# Tuning a minibinder against BrxF

The surface this binder covers on BrxF, a P-loop-containing protein of the BREX-3 system from Chloroflexota, has two characters. A leucine-rich helix offers nonpolar contact, while a neighbouring patch mixes glutamates with aliphatic side chains.

Target sequence: MMKTLQDALRDRIEHAPQQYHRLIIVLNPNIQAIDFDIKDLVNQLGSGYINLGLELSQMLLDLTERQRALKLPQLVDQIINRFDGNSVLLDHIEILFEPELRQDPLRLLQGLSRNKIIIVMWNGLITKGYLTYAVPEHPEYRRYPIGDLNIISLLDYSN

Starting binder, 65 residues: MKEDIQYKNSASFRILRELQEYINKIDDEEEIIKLLKKVIKLIENSDNKDELLEFLIELIKKKNK

Structure prediction before any mutation:
Amino acid sequence: MMKTLQDALRDRIEHAPQQYHRLIIVLNPNIQAIDFDIKDLVNQLGSGYINLGLELSQMLLDLTERQRALKLPQLVDQIINRFDGNSVLLDHIEILFEPELRQDPLRLLQGLSRNKIIIVMWNGLITKGYLTYAVPEHPEYRRYPIGDLNIISLLDYSN
Amino acid sequence: MKEDIQYKNSASFRILRELQEYINKIDDEEEIIKLLKKVIKLIENSDNKDELLEFLIELIKKKNK
């Protein structure tokens, strides 16, 4: 039987507690081609759904530039912990790549995933063994070796 | 150039962009006013007031259509 995206994610969630970083990356290399209801997916998985861009932006409105950079890891942790279950899906994570916030997005997410399973929708590419966000000319550009990263590519499940 | 100014205060532009869809969905006039007051305060404290105001004006024009 071919596995669905839901089945693949359920399997990754089941095994995530055995990993040091409980981060599952759902790679979407074509951000305009999502053809499934992500909120329904997370509901069926028993996961929380978080629009991280929206939630952080509401919190950042009242902070100075310095406070934003200093407090961002704490703010993301607070948002994640609003959900009582074992896992959350973070959507709209692009705000984490904002240079002014001075974060290393993957390392931040890995650190936060020590105690809770985090699924992230990653709008980027795998190129020559590296997970990327944006393009080299862009200030938000990031490039990470894929190594032991737990990645599911939506290309493997698209219609 | 807008791109150069955006780098100096890019978080403020990003925050407004992320809130755009939320603002467009709010029907409660009191909630909109409360949010816009916070946005105006963010702009007042910025080095890029003119550019951020221009962006906010365009966002509001889209909501009113």
């Amino acid at each position: 039987m071919m596995k669905t995206l839901q089945d693949a994610l359920r399997d990754r969630i089941e095994h995530a507690p055995q990993q040091y970083h409980r981060l599952i990356i759902v790679l979407n290399p074509n951000i305009q081609a999502i053809d499934f209801d992500i909120k329904d997916l997370v509901n069926q998985l028993g996961s929380g759904y978080i629009n991280l861009g929206l939630e952080l932006s509401q919190m950042l409105l009242d902070l100075t530039e310095r406070q934003r950079a200093l407090k961002l890891p704490q703010l993301v942790d607070q948002i994640i912990n609003r959900f009582d279950g074992n896992s959350v899906l973070l959507d709209h994570i692009e705000i984490l790549f904002e240079p002014e916030l001075r974060q290393d997005p993957l390392r931040l997410l890995q650190g936060l995933s020590r105690n809770k399973i985090i699924i992230v929708m990653w709008n980027g590419l795998i190129t020559k063994g590296y997970l990327t966000y944006a393009v080299p000319e862009h200030p938000e550009y990031r490039r990470y070796p894929i190594g032991d990263l737990n990645i599911i590519s939506l290309l493997d499940y698209s219609n | 150039m807008k791109e150069d100014i955006q780098y100096k205060n890019s978080a403020s532009f990003r925050i407004l962009r992320e809130l755009q869809e939320y603002i467009n969905k709010i029907d409660d006039e009191e909630e909109i006013i409360k949010l816009l007051k916070k946005v105006i305060k963010l702009i007042e404290n910025s080095d890029n007031k003119d550019e951020l105001l221009e962006f906010l004006i365009e966002l509001i024009k889209k909501k009113n259509k």

The binder lays helix 1 across both areas, and its helix 2 meets target Leu61 and Asp62. All structures and binding outcomes here come from computation, and none has been measured. Each step mutates the parent sequence, meaning the best design so far, and is compared with it.

## Leu61 and the acidic patch

The first step is V39I, in helix 2, where the binder's valine only grazes target Leu61. If the binder takes on V39I, its engagement with the target will likely be enhanced. Ile39 now rests against Leu61, although binder Tyr7 loses touch with target Pro139. The extra carbon probably closes a small gap between nonpolar surfaces. V39I joins the parent sequence.

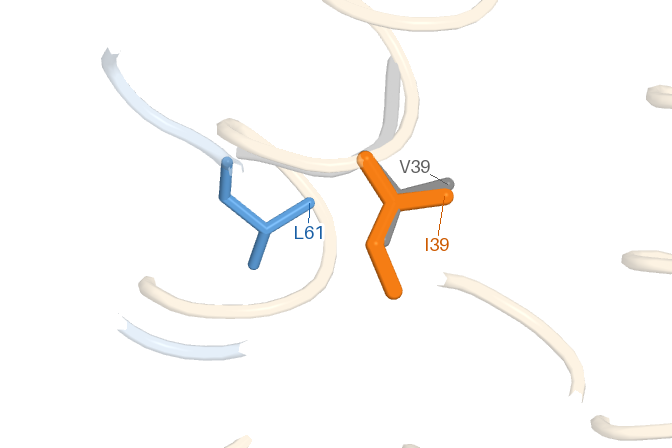
V39I beside target Leu61, with the old side chain gray, the new one orange and target residues blue. Only one of the repeated predictions is pictured each time, with dashes for its possible hydrogen bonds; the description keeps to bonds found in a majority of the models.

Next comes A11I/E18H/L19F/K38H. Ala11 hydrogen-bonds through its backbone to target Glu98 and Glu100, Glu18 touches Gly53, Leu19 lies on Ser57, Gln58 and Leu61, and Lys38 forms a salt bridge with Asp62. The way I read the prediction, this set is a large loss for binding. No reliable bound arrangement emerges, and the blame cannot be divided among the mutations. The parent stays.

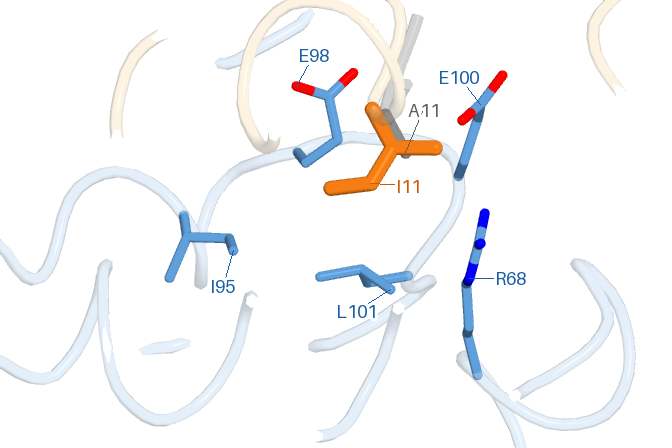
A11I near target Ile95, Glu98, Glu100 and Leu101.

R14I replaces a helix 1 arginine that leans on target Glu94 and Ile95 and makes salt bridges with Glu98 and Glu140. After R14I, the predicted affinity is lower. Ile14 touches Ile95 and Glu98, but the salt bridges vanish, as does Ala11's backbone bond to Glu98. Binder Glu18 gains a hydrogen bond to target His92 while drawing close to the like-charged Glu94. This acidic patch seems to need a positive partner, so Arg14 is kept.

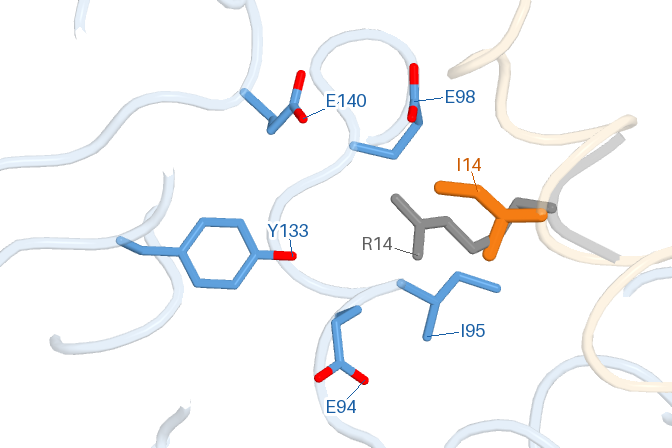
R14I among target Glu94, Ile95, Glu98 and Glu140.

A11L enlarges the alanine that sits against target Glu100 and bonds through its backbone to Glu98 and Glu100. With this mutation, engagement will likely be greatly enhanced. Leu11 keeps those bonds and extends its contact to Ile95, Glu98 and Leu101, while binder Arg14 also settles against Glu98. Leucine apparently fills a nonpolar recess among the charges that alanine leaves empty. A11L is carried forward.

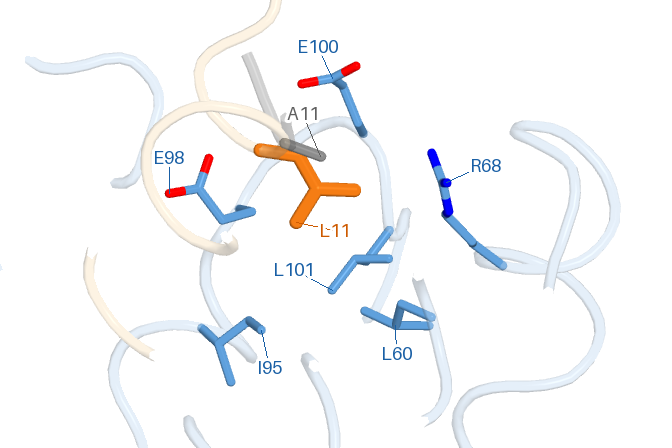
A11L with target Ile95, Glu98, Glu100 and Leu101.

## The contact faces of both helices

L11P/S12T/E18D/Y22K alters helix 1. Leu11 occupies its recess, Ser12 has no lasting contact, Glu18 touches target Gly53, and Tyr22 covers Leu54 and Gln58. As modelled, the combination is a heavy loss for binding, and it is dropped. The binder finds no dependable placement. Proline lacks a backbone NH and could disrupt the bonding at position 11, though this step does not isolate it.

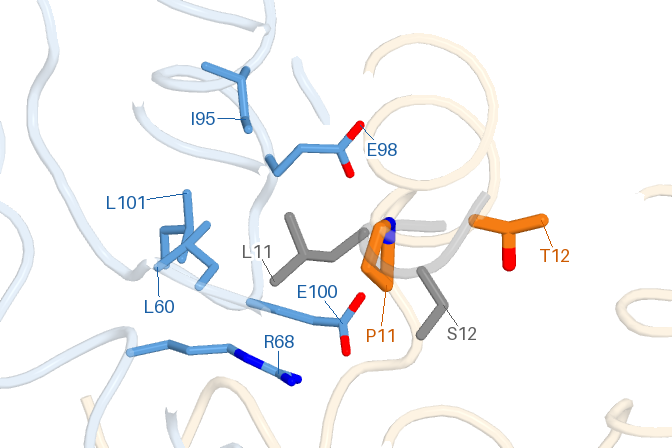
L11P/S12T laid onto the parent's pose, near target Ile95, Glu98, Glu100 and Leu101.

In Q6W/R14W/L19T/Y22S, Gln6 starts without a steady partner, Arg14 pairs with target Glu98 and Glu140, and Leu19 and Tyr22 lie along the leucine-rich helix. After these mutations, the expected affinity is much lower, and the complex is too uncertain for contacts to be read. Removing a charge while shrinking nonpolar side chains plausibly weakens both ends of the interface. The parent is unchanged.

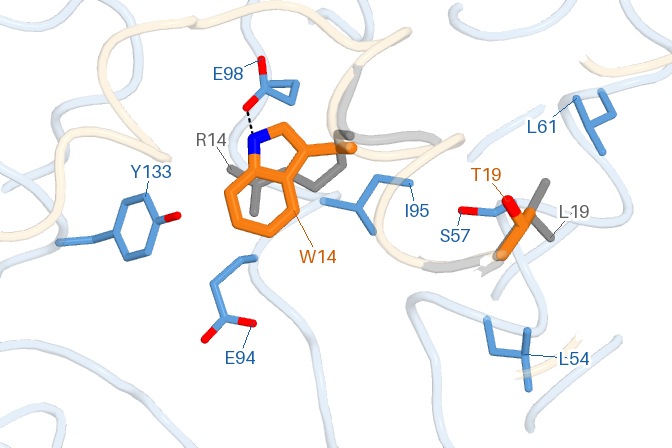
R14W and L19T with target Ser57, Leu61, Glu94, Ile95 and Glu98.

L19E/K38E/I39M/L42P changes residues that all touch target Leu61, with Lys38 also pairing with Asp62. If the binder takes on this set, engagement will likely be severely impaired, so it is set aside. No trustworthy complex is predicted. A charge against leucine, an acid facing Asp62 and a proline within helix 2 are all possible causes.

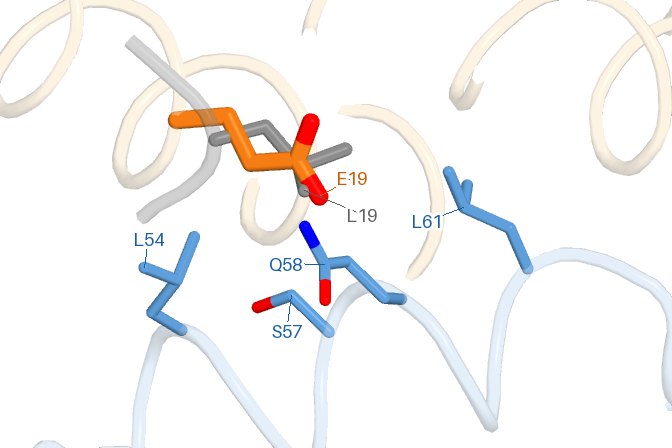
L19E facing target Leu54, Ser57, Gln58 and Leu61.

## Along helix 1

E18D shortens the binder glutamate that lies over target Gly53. I read the prediction for E18D as a loss for binding. Asp18 still touches Gly53 and even adds a hydrogen bond to Ser57, so the contacts do not explain the decline. Aspartate's shorter reach or weaker preference for helices may matter. Glu18 stays.

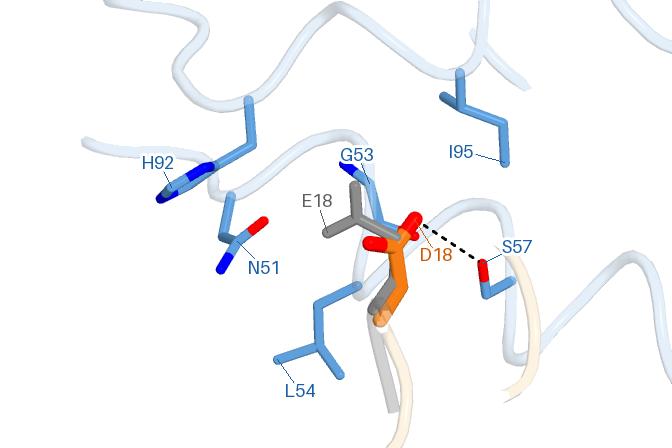
E18D near target Gly53, Ser57 and His92.

Y22K replaces the aromatic ring resting on target Leu54 and Gln58. After Y22K, the computed affinity is about the same. Lys22 touches both residues and hydrogen-bonds to Gln58, suggesting that its long carbon chain can stand in for the ring. With no clear gain, the parent retains tyrosine.

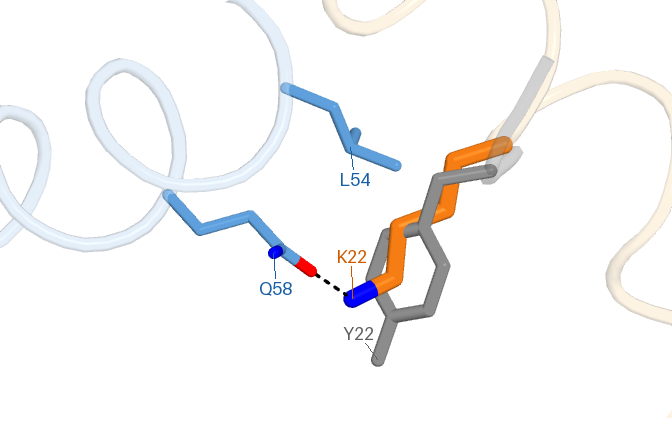
Y22K against target Leu54 and Gln58.

N9V/S10R/L11G/E18D spans the opening loop and helix 1. Asn9 brushes target Glu100, Ser10 hydrogen-bonds to Glu98, Leu11 fills the recess, and Glu18 meets Gly53. With this set, engagement will likely be badly impaired, and no convincing bound structure appears. E18D is already unfavorable alone, and glycine would vacate the recess, but their shares are unknown. The set is discarded.

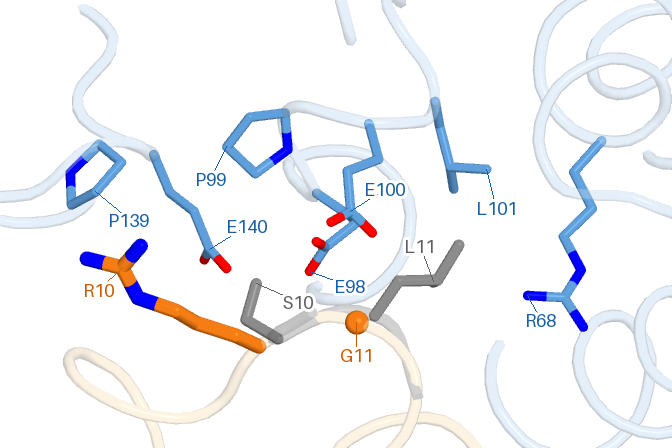
L11G and S10R near target Glu98, Glu100 and Leu101.

I15M swaps a branched side chain for a flexible one where the binder meets target Ser57, Leu60 and Leu61. By my reading of the model, I15M is a non-event for binding. Met15 keeps the same partners; elsewhere, binder Glu18 reaches target His92 and Leu11 loses its backbone bond to Glu100. Either nonpolar shape seems to fit, and the parent stays as it is.

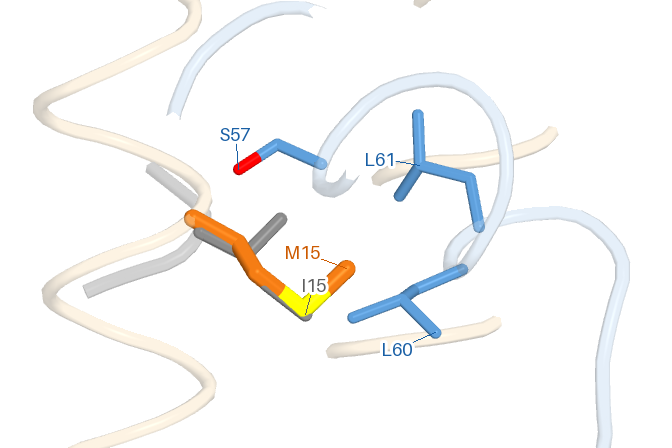
I15M beside target Ser57, Leu60 and Leu61.

E18K reverses the binder's charge over target Gly53. After E18K, the predicted affinity is far lower. Lys18 still touches Gly53, so the contacts offer no explanation. A positive side chain may be a poor neighbour for target His92, or may give up a favorable interaction with binder Arg14, one helical turn away. The mutation is not kept.

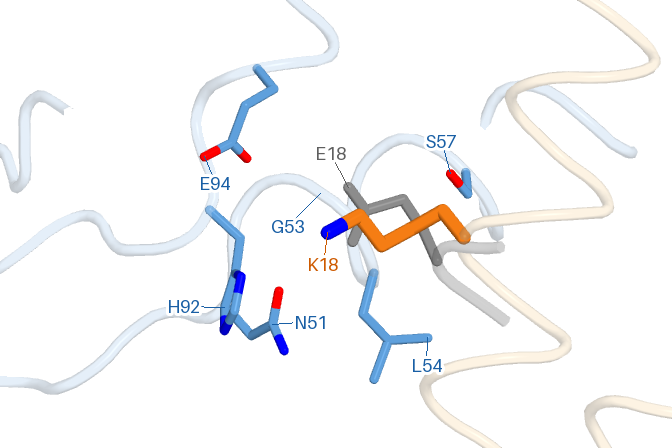
E18K with target Gly53, His92 and Glu94.

E18W puts a large ring in place of the same glutamate over target Gly53. If the binder takes on E18W, engagement will likely be strongly impaired. Trp18 spreads across Asn51, Gly53, Leu54 and His92, yet binder Ile15 loses target Leu61. The bulk may prop the helix away from the surface. Together, the single mutations here suggest that both glutamate's length and its charge matter, and it remains in place.

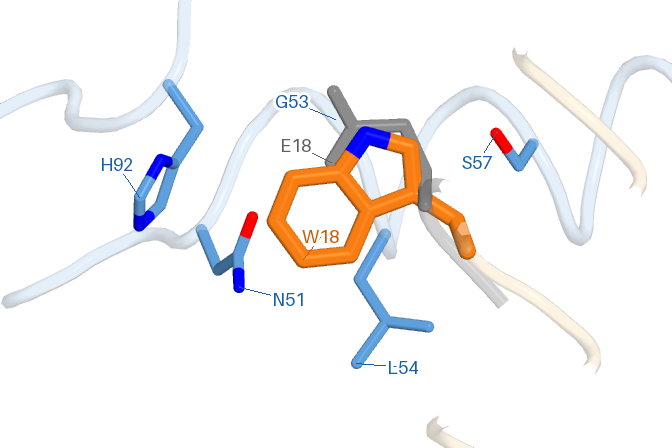
E18W over target Asn51, Gly53, Leu54 and His92.

S10N/I15M/N24I/K25S follows. Ser10 hydrogen-bonds to target Glu98, Ile15 lies on Ser57, Leu60 and Leu61, and Asn24 and Lys25 have no stable partners. In the prediction, this combination is a gain for binding. Met15 additionally reaches Arg68, Asn10 only skims Glu98 and Glu100, and Ile24 and Ser25 remain off the target. Since I15M alone makes little difference, the benefit cannot be assigned to it or to any other single mutation. All four enter the parent sequence.

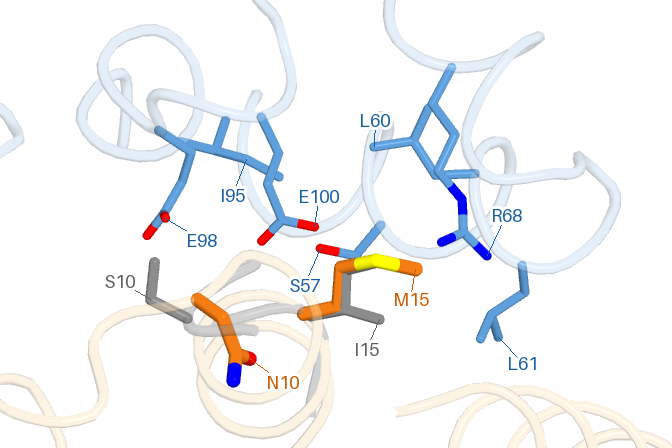
I15M and S10N with target Leu60, Leu61, Arg68, Glu98 and Glu100.

## The chain ends and the start of helix 1

K65Q changes the binder's C-terminal residue, which has no persistent contact with BrxF. After K65Q, the expected affinity is essentially the same. Gln65 is equally detached, probably too distant for the lost charge to matter. Lysine is retained.

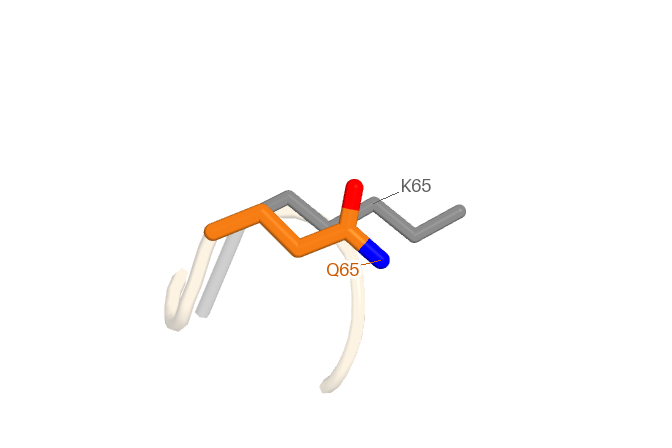
K65Q, with no target residue near enough to draw.

R17F replaces a helix 1 arginine that also lacks a steady target partner. With R17F, engagement will likely be preserved. Phe17 makes no lasting contact, and binder Tyr7 regains target Pro139. Meanwhile, Leu11 loses its backbone bond to Glu98, and Arg14 loses Glu94 and the salt bridge to Glu140. These shifts may offset one another or simply be minor. The parent keeps Arg17.

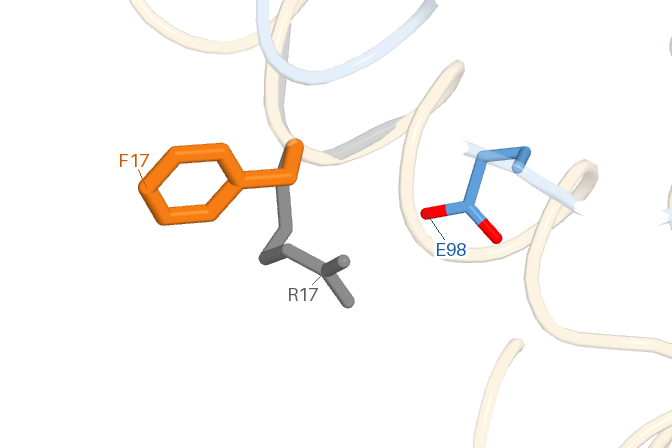
R17F near target Glu98.

Q6K alters a binder loop residue that now lightly touches target His138. As I see the model, Q6K is neutral for binding. Lys6 holds no steady contact, suggesting that the glutamine's light touch contributes little. The mutation is not adopted.

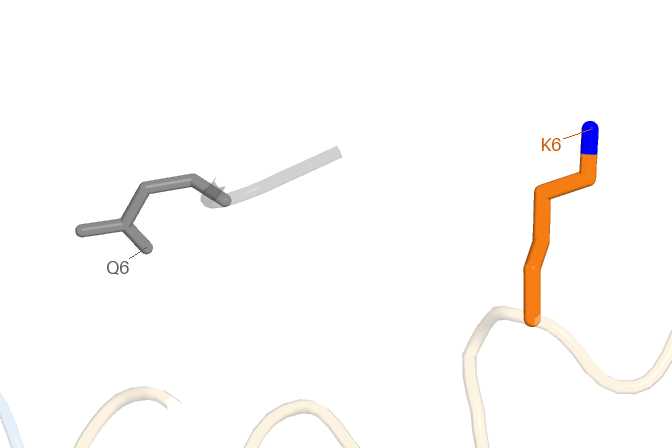
Q6K with the parent laid onto the variant's pose and no target residue near enough to draw.

L11Y replaces the leucine nestled among target Ile95, Glu98, Glu100 and Leu101. After L11Y, the computed affinity is much lower. Tyr11 loses Ile95 and the backbone bonds to Glu98 and Glu100. Binder Glu18 picks up contact with target His92, but Ile39 leaves Leu61. The rigid ring is probably too large for the recess and shifts the whole binder. Leu11 stays.

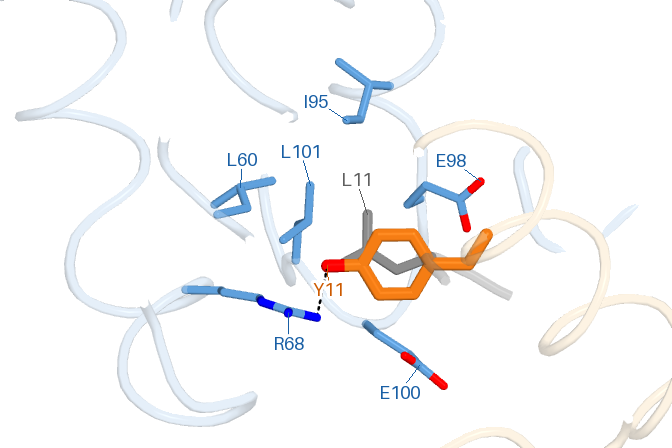
L11Y with target Ile95, Glu98, Glu100 and Leu101.

Y7K changes a loop tyrosine that has no consistent target contact in this parent. If the binder takes on Y7K, engagement will likely be preserved. Lys7 finds no partner either, which fits a position of little importance to the interface. The parent is left unchanged.

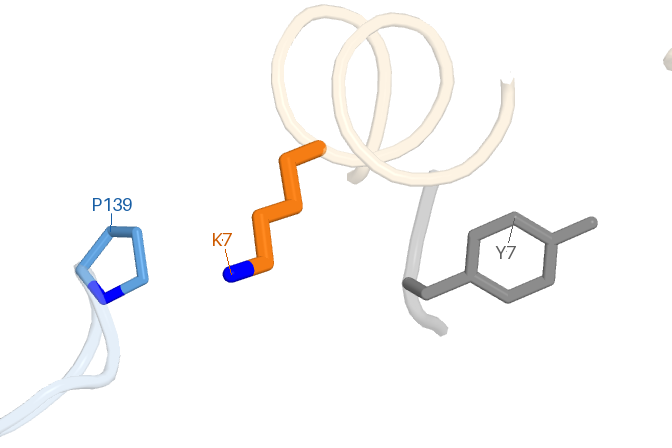
Y7K near target Pro139, with the parent laid onto the variant's pose.

## What the BrxF surface asks of a binder

The best design carries S10N/A11L/I15M/N24I/K25S/V39I. It is predicted to bind far better than the starting binder, with a confidently modelled interface.

Final sequence: MKEDIQYKNNLSFRMLRELQEYIISIDDEEEIIKLLKKIIKLIENSDNKDELLEFLIELIKKKNK

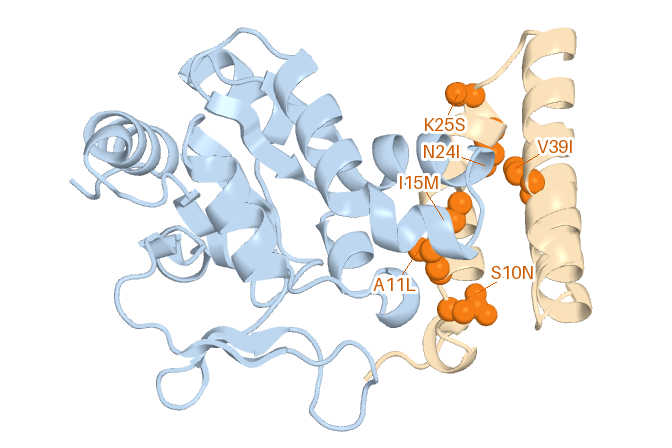
The final complex, with the target pale blue, the binder pale orange and side chains that differ from the start as orange spheres.

At the acidic patch, the predictions favor leucine at binder position 11, large enough to reach target Ile95 and Leu101 while preserving backbone bonds to Glu98 and Glu100. Beside it, they favor arginine at 14, paired with Glu98 and Glu140. Position 18 does best as glutamate, which in the final design lies over target Gly53 and hydrogen-bonds to His92.

Around target Leu61, the favored design places nonpolar side chains: methionine or isoleucine at binder position 15, leucine at 19 and 42, and isoleucine at 39. Binder Lys38 complements target Asp62, although positions 19, 38 and 42 are only varied in combinations. Position 22 accepts tyrosine or lysine against target Leu54 and Gln58, and positions 6, 7, 17 and 65 tolerate the substitutions tried.

The predictions argue against alanine or a bulky tyrosine at 11, trading the charge at 14 for isoleucine, and shortening, enlarging or reversing the charge of Glu18. Changing several contact residues at once is also risky, and added contacts appear to help only when the rest of the binder stays seated.